User: The target is molybdenum cofactor biosynthesis protein MoaD from Bacteroidota.

Target sequence: MPTIKFTSNLKRFYPNLSPIHADCKTVKEAVDLIEQNYSGLKDYIVDENGSLRKHVNIFVGNQLIKDRKSLQDVLKDGDEVYVMQALSGG

Starting minibinder: MSLMERRLRRIMEEELARLPGVPPDEVARARDFGRQLVDLFMEEGNEDLARFRTMMQNIVDDYRRNFGRQ

Predicted structure:
Amino acid sequence: MPTIKFTSNLKRFYPNLSPIHADCKTVKEAVDLIEQNYSGLKDYIVDENGSLRKHVNIFVGNQLIKDRKSLQDVLKDGDEVYVMQALSGG
Amino acid sequence: MSLMERRLRRIMEEELARLPGVPPDEVARARDFGRQLVDLFMEEGNEDLARFRTMMQNIVDDYRRNFGRQ
């Protein structure tokens, strides 16, 4: 079962943000599950087209996801998904 | 600051130094990603410095590809 983890910047908007353990098969499904658990959080992660925002990175393990447009990167049992948002320092 | 956090931050800065030609605001954003990765490793007690460096390299390489001089 994949584990979805968050870094400190997103915790500023959702102080109770905790890792999610869920049976999701793609990064897209992981983002949808994030929204189910934390209303409004998906808007911080993707734009209106469902593409990953420029100031957001997602790792699966130690690799950045390859499909920023449709988030179809495959998730396997035991994968760690890290959702990271940079502050708008740029 | 703990010894481990110093080591992670040193690796972060070494990798961020590979961003010549990237606009300063994008370098600042890349640094903020690096800081968050440091925080994640510290939170998890993860001491795998080679893995941290690989993840930082992937961030930096993505920025070089997208915002470096063409």

All structures and binding outcomes here are computed, not measured.

Binder D32 touches target A86 and L87 and hydrogen-bonds to the L87 backbone. How does D32->S fare against the starting design?

Reply: It is predicted to fare about equally. Serine keeps the A86 contact and the hydrogen bond, which suggests the charge is dispensable. The starting design stays.

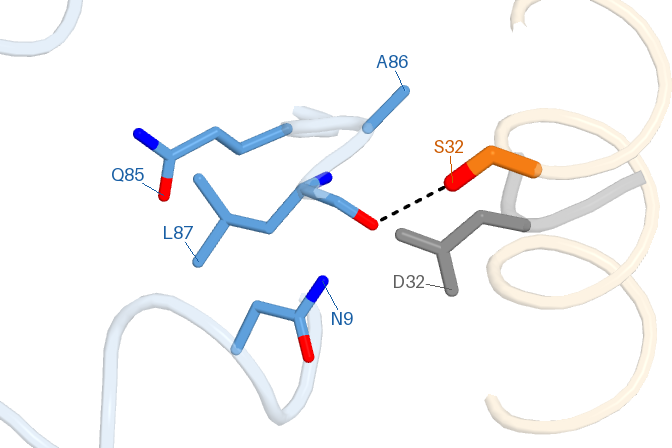
D32->S near target A86 and L87, with the old side chain gray, the new one orange and target residues blue. Only one of the repeated predictions is pictured each time, with dashes for its possible hydrogen bonds; the discussion ignores those that don't recur across predictions.

User: Binder M55 and I59 both lie against target F59, and M55 also meets target N62. Does M55->S/I59->W make the binder less effective?

Reply: Yes, far less in the prediction, and no reliable pose emerges. Serine may strip away hydrophobic contact, or tryptophan may crowd the site. The pair is discarded.

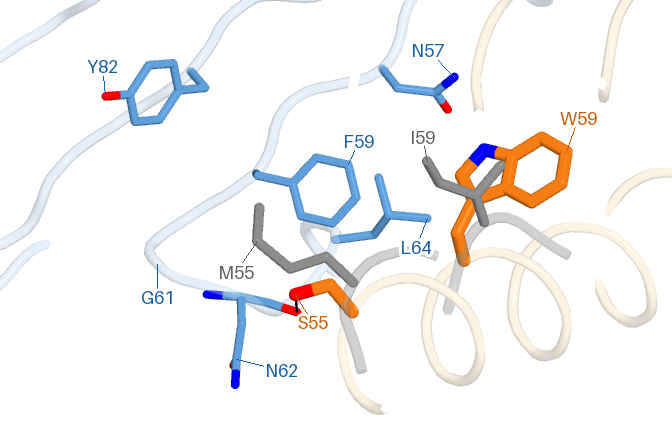
M55->S/I59->W near target F59, N62 and Y82.

User: Binder R51 forms a salt bridge with target E80 and a hydrogen bond with target Y82. Is R51->N predicted to be an improvement?

Reply: No, it is roughly equal, so arginine stays. Asparagine hydrogen-bonds to target N62 instead, perhaps offsetting the losses.

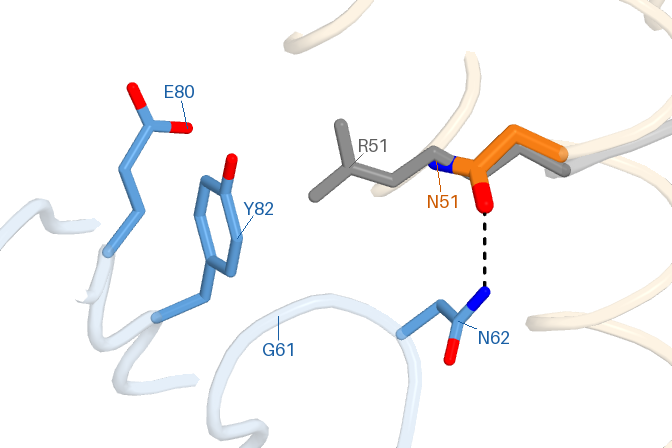
R51->N near target N62, E80 and Y82.

User: Binder T54 grazes target N62, while M55 rests on target F59 and N62. Characterise the outcome of T54->R/M55->G.

Reply: Predicted binding is greatly impaired, with no dependable pose. Glycine removes the hydrophobic side chain and may destabilise the third helix. Both mutants lacking M55 fare badly, which implicates it, though neither isolates it.

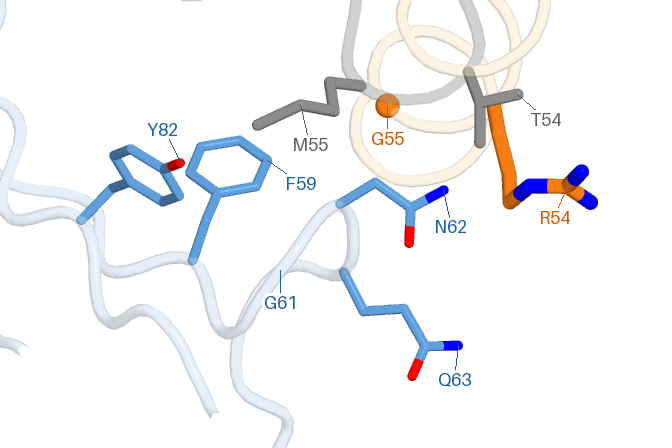
T54->R/M55->G near target F59, N62 and Q63.

User: Binder R29 leans on target H55. Does R29->E leave binding intact?

Reply: Yes, and it improves predicted binding. Glutamate still touches H55, now hydrogen-bonds to it, and reaches target A86. An acid probably suits this patch because it can accept a hydrogen bond from histidine and complements the positive target K54 nearby. This becomes the best design so far.

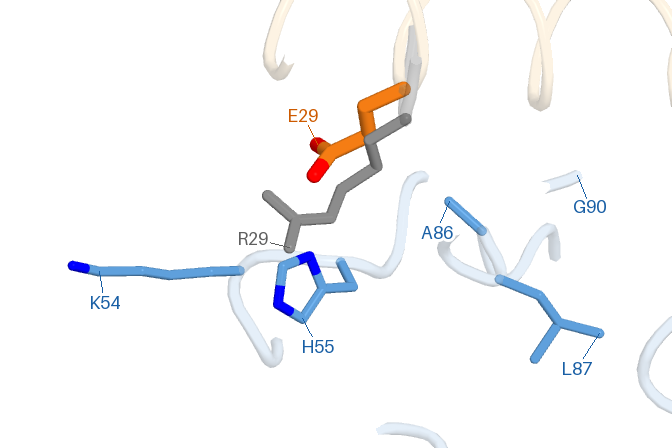
R29->E near target K54, H55 and A86.

User: Binder F33 nestles among target H55, V56, N57, M84, Q85 and A86. With F33->S, is binding predicted to drop?

Reply: Yes, it is predicted to drop. Serine only skims target N57, M84 and A86, and is probably too small to fill the site. F33 stays.

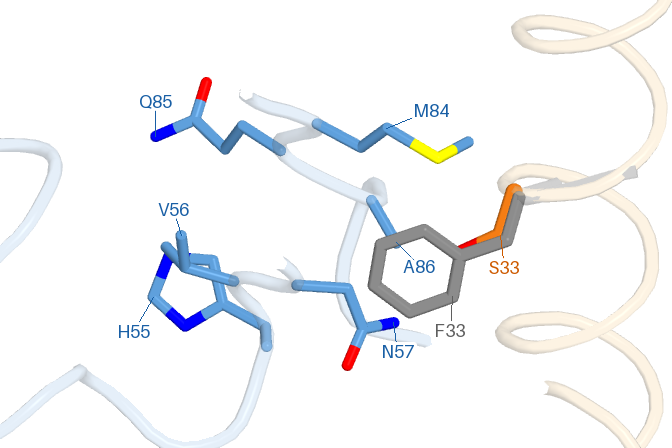
F33->S near target H55, N57, M84 and A86.

User: Binder Q36 touches target T7 and N9 and hydrogen-bonds to T7 and the target Q85 backbone. Binder D39 hydrogen-bonds to target S8. How does Q36->I/D39->G compare with the best design so far?

Reply: The prediction is about the same, so it is not kept. Isoleucine contacts target T7, M84 and A86, while glycine makes no lasting contact. Nonpolar packing may make up for the lost hydrogen bonds.

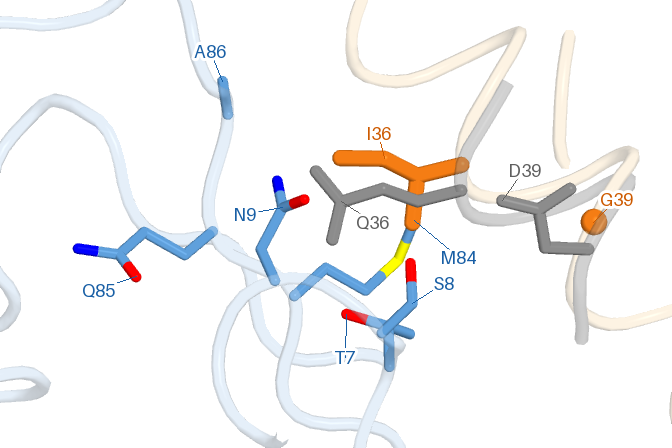
Q36->I/D39->G near target T7, S8, M84 and A86.

User: Binder F33 fills the site around target N57 and M84, and binder N58 hydrogen-bonds to the target N62 backbone. Does F33->Q/N58->S make the binder less effective?

Reply: No, it is modelled as equally effective. Glutamine hydrogen-bonds to target N57 and the backbones of target H55 and Q85, while serine bonds to the target L64 backbone. Position 33 seems to tolerate a polar residue long enough to reach these partners. Neither mutation is carried forward.

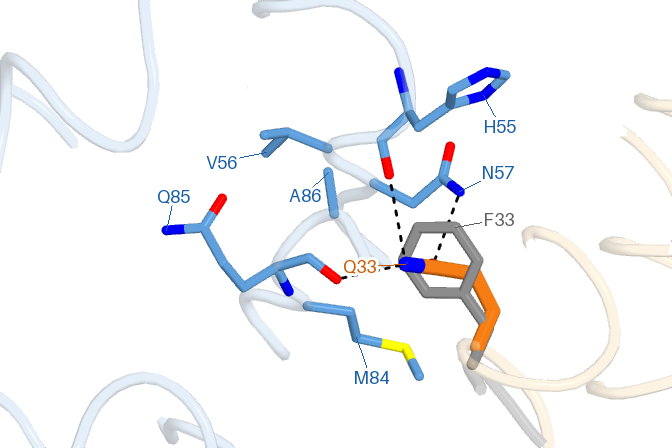
F33->Q near target H55, N57 and Q85.

User: Binder Q36 still contacts target T7, N9 and Q85, whereas binder F67 has no stable partner. Is Q36->L/F67->Y predicted to be an improvement?

Reply: Yes, and it becomes the best design so far. Leucine lies against target T7 and N9 without glutamine's hydrogen bonds, and tyrosine hydrogen-bonds to target K54. The gain could come from the added hydroxyl, from leucine being easier to bury, or from both.

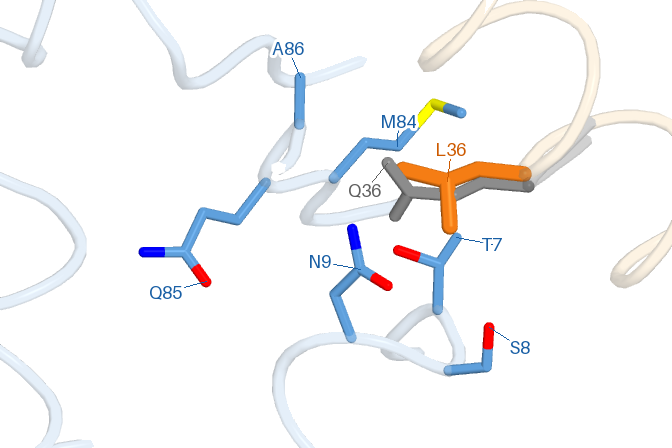
Q36->L near target T7, N9 and M84.

User: In this design, binder F33 touches target H55, V56, N57, M84 and A86. Characterise the outcome of F33->S here.

Reply: Predicted binding is severely impaired. Serine hydrogen-bonds to target N57, but that apparently cannot replace the ring's broad contact. It now loses in both backgrounds.

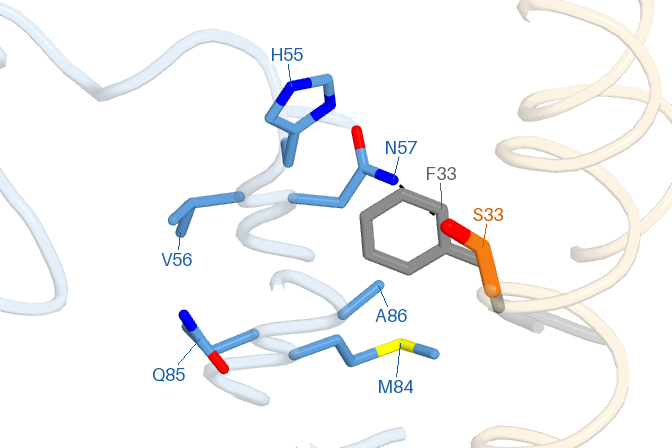
F33->S near target V56, N57, M84 and A86.

User: Binder E44 and R51 form salt bridges with target K5 and E80, respectively. Does E44->I/R51->L leave binding intact?

Reply: No, it impairs predicted binding. Isoleucine finds no steady partner, and leucine settles against target N62. Since R51->N is tolerated, losing the E44 bridge, or both bridges together, is a plausible cause.

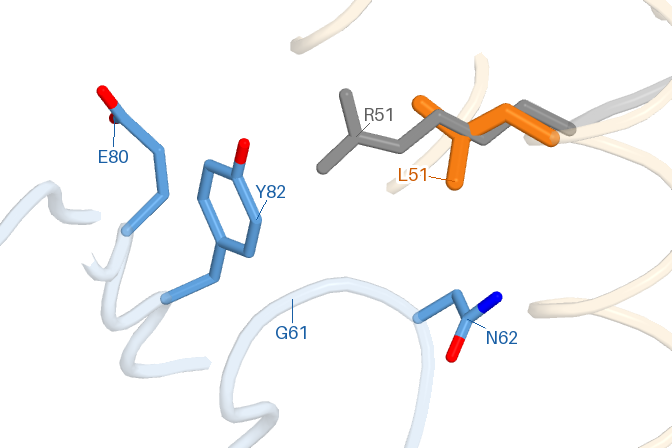
R51->L near target N62, E80 and Y82.

User: Binder D32 now only brushes target A86 and L87. If D32->S is introduced, is binding predicted to drop?

Reply: No, it is predicted to stay level. Serine just grazes A86, so there seems little to gain or lose. D32 stays.

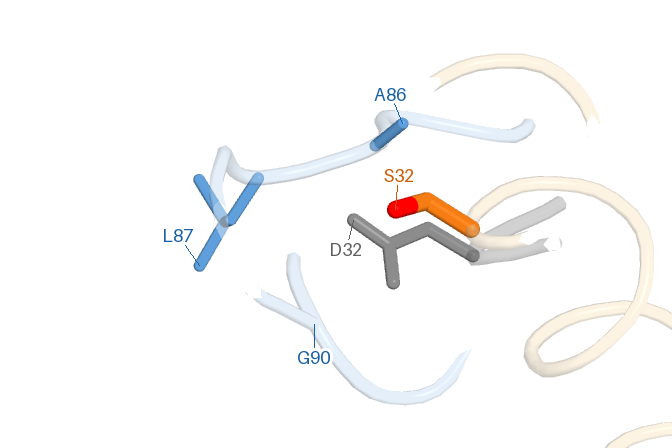
D32->S near target A86, L87 and G90.

User: Binder F33 sits against target H55 through N57, M84 and A86, and binder D62 touches target L64. How does F33->H/D62->F fare?

Reply: It is predicted to fare better and becomes the best design so far. Histidine keeps most of the ring contacts and adds a hydrogen bond to target N57. Phenylalanine lies against target L64 and R68, and binder D32 gains hydrogen bonds to target S88. A polar ring may suit the first site and a hydrophobic ring the second, but their contributions cannot be separated.

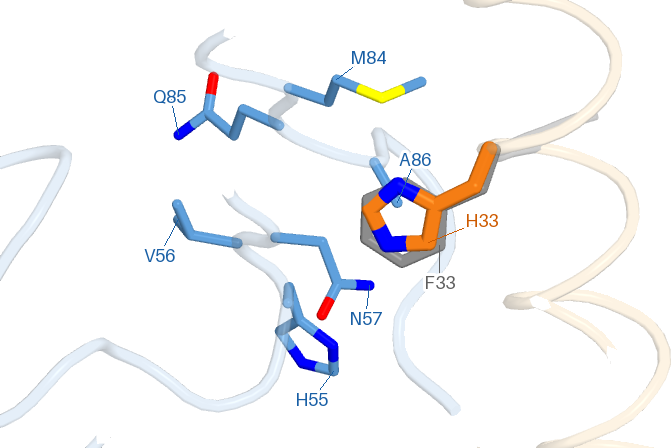
F33->H near target V56, N57, M84 and A86.

User: Binder N46 lies in a loop, with no persistent target contact. Does N46->S make the binder less effective?

Reply: No, it is predicted to be equally effective, probably because serine does not engage the target either. It is not kept.

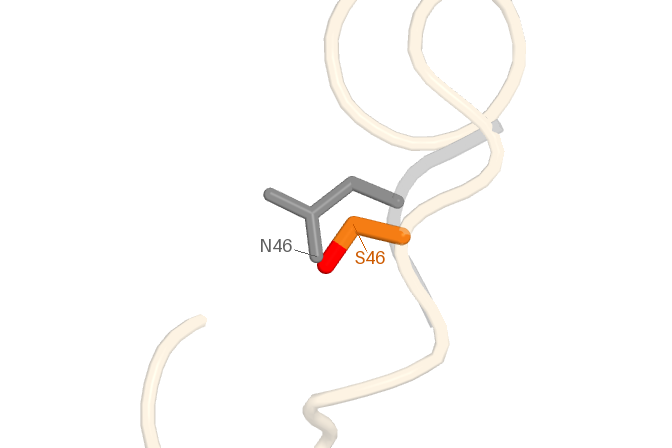
N46->S, with no target residue close enough to draw.

User: Binder P24, in the second helix, has no regular target partner, while binder D32 touches target A86 and bonds to target S88. Is P24->A/D32->S predicted to be an improvement?

Reply: No, it is roughly equal and is set aside. Alanine remains unengaged, and serine lightly touches target A86 and L87. The S88 hydrogen bonds therefore seem to add little.

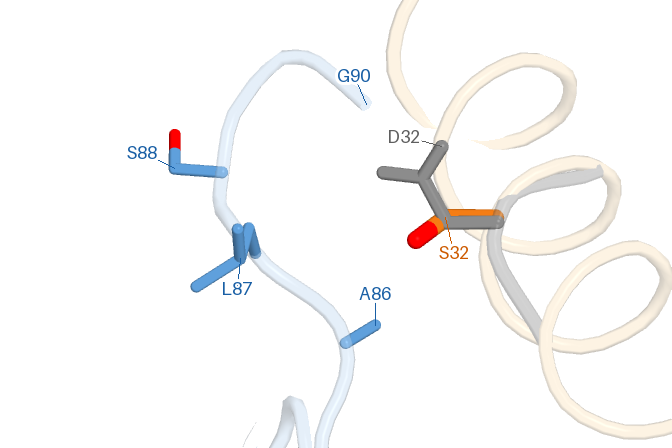
D32->S near target A86, L87 and S88.

User: Binder E47 is another loop residue without lasting target contact. Characterise the outcome of E47->R.

Reply: Predicted binding is unchanged, so E47 stays. Arginine finds no partner either, which likely explains why reversing the charge matters so little.

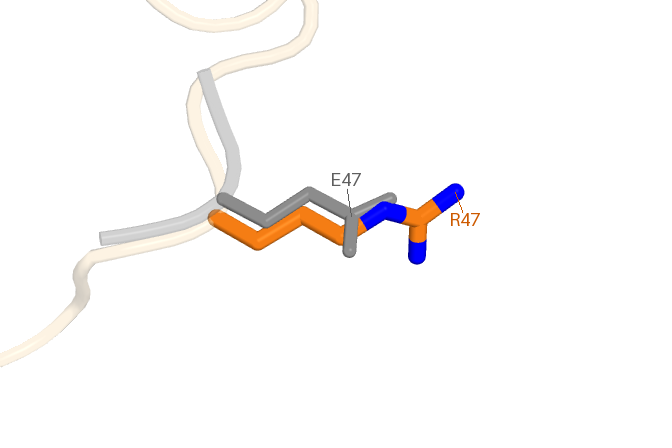
E47->R, with no target residue close enough to draw.

User: Binder D25, in the second helix, makes no consistent target contact. Does D25->A leave binding intact?

Reply: Yes, predicted binding is essentially untouched. Alanine also stays unengaged, and binder D32 loses a hydrogen bond to target S88 at no apparent cost. D25 stays.

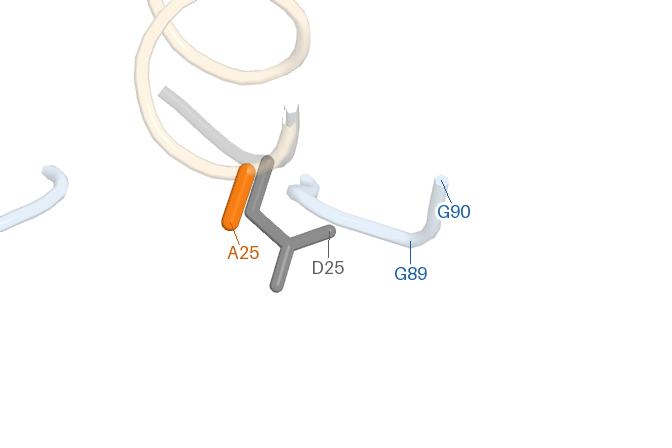
D25->A near target G89 and G90.

User: Binder E29 forms a salt bridge with target K54 and hydrogen-bonds to target H55, while binder D32 contacts target A86 and S88. With E29->K/D32->L, is binding predicted to drop?

Reply: Yes, it is predicted to drop. Lysine loses both partners, and leucine only grazes A86. Binder E26 also loses its bridge to K54, and binder H33 and L36 come away from target M84. A positive charge near K54 is the likely problem, consistent with the gain from R29->E, though leucine may contribute.

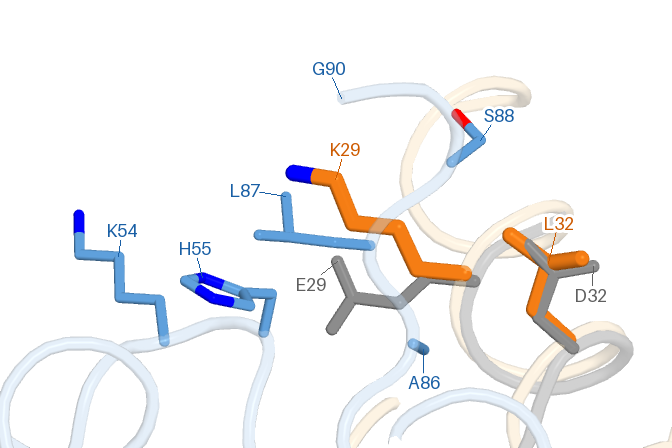
E29->K/D32->L near target K54, H55, A86 and S88.

User: Binder L37 rests on target M84, and binder E43 forms a salt bridge with target K11. How does L37->V/E43->D fare?

Reply: It is predicted to fare worse. Valine still touches M84, but aspartate loses the bridge, probably because it is too short. Valine's lower helix propensity may also play a part.

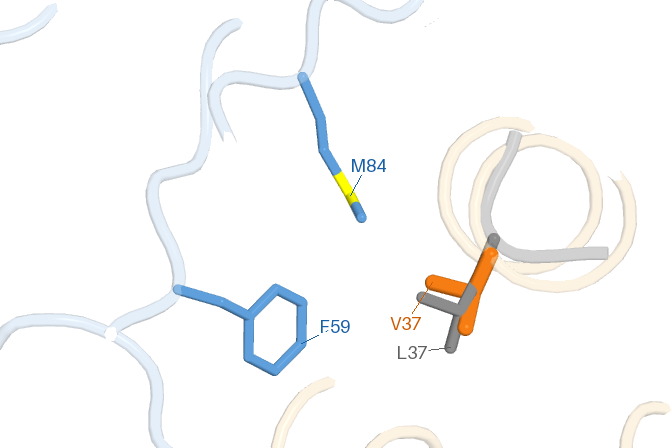
L37->V near target F59 and M84.

User: Which design is best overall?

Reply: The one carrying R29->E/F33->H/Q36->L/D62->F/F67->Y. It is predicted to bind far better than the start, with a confidently modelled interface.

Final sequence: MSLMERRLRRIMEEELARLPGVPPDEVAEARDHGRLLVDLFMEEGNEDLARFRTMMQNIVDFYRRNYGRQ

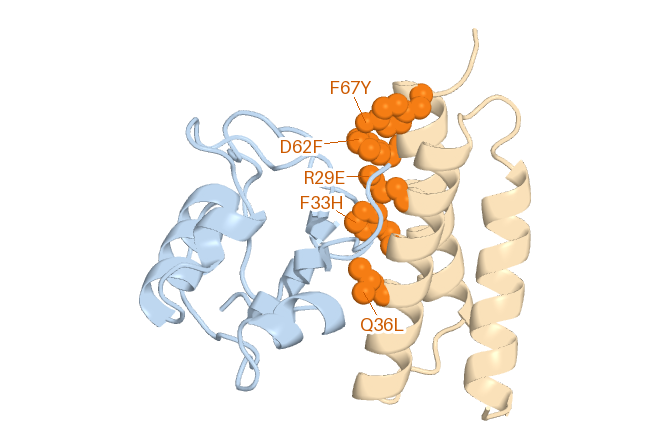
The final complex, with the target pale blue, the binder pale orange and side chains that differ from the start as orange spheres.

User: What does this target want from a binder?

Reply: The predictions favor a well-packed centre on the binder's second and third helices, edged with complementary charges. Binder position 33 needs a side chain large enough for the site around target N57 and M84. Histidine offers both packing and a hydrogen bond, and phenylalanine or glutamine can also serve. Binder L36, L37 and L40 cover target T7, M84 and Y82, while binder M55 and I59 cover target F59. Binder F62 meets target L64 and R68, and binder Y67 meets target K54, though these two, like H33 and L36, improve the prediction only as tested in pairs.

At the edges, the predictions favor glutamate at binder 29, facing target K54 and H55, which is the only gain traced to a single mutation. They also support glutamates at binder 43 and 44 for target K11 and K5.

They disfavor serine at binder 33 and a positive charge at 29. On the evidence of paired mutations, they also argue against shrinking M55 or giving up the salt bridges to the target's lysines. Binder positions 24, 25, 46 and 47 appear indifferent to the changes tried, while 32 tolerates serine and 51 tolerates asparagine.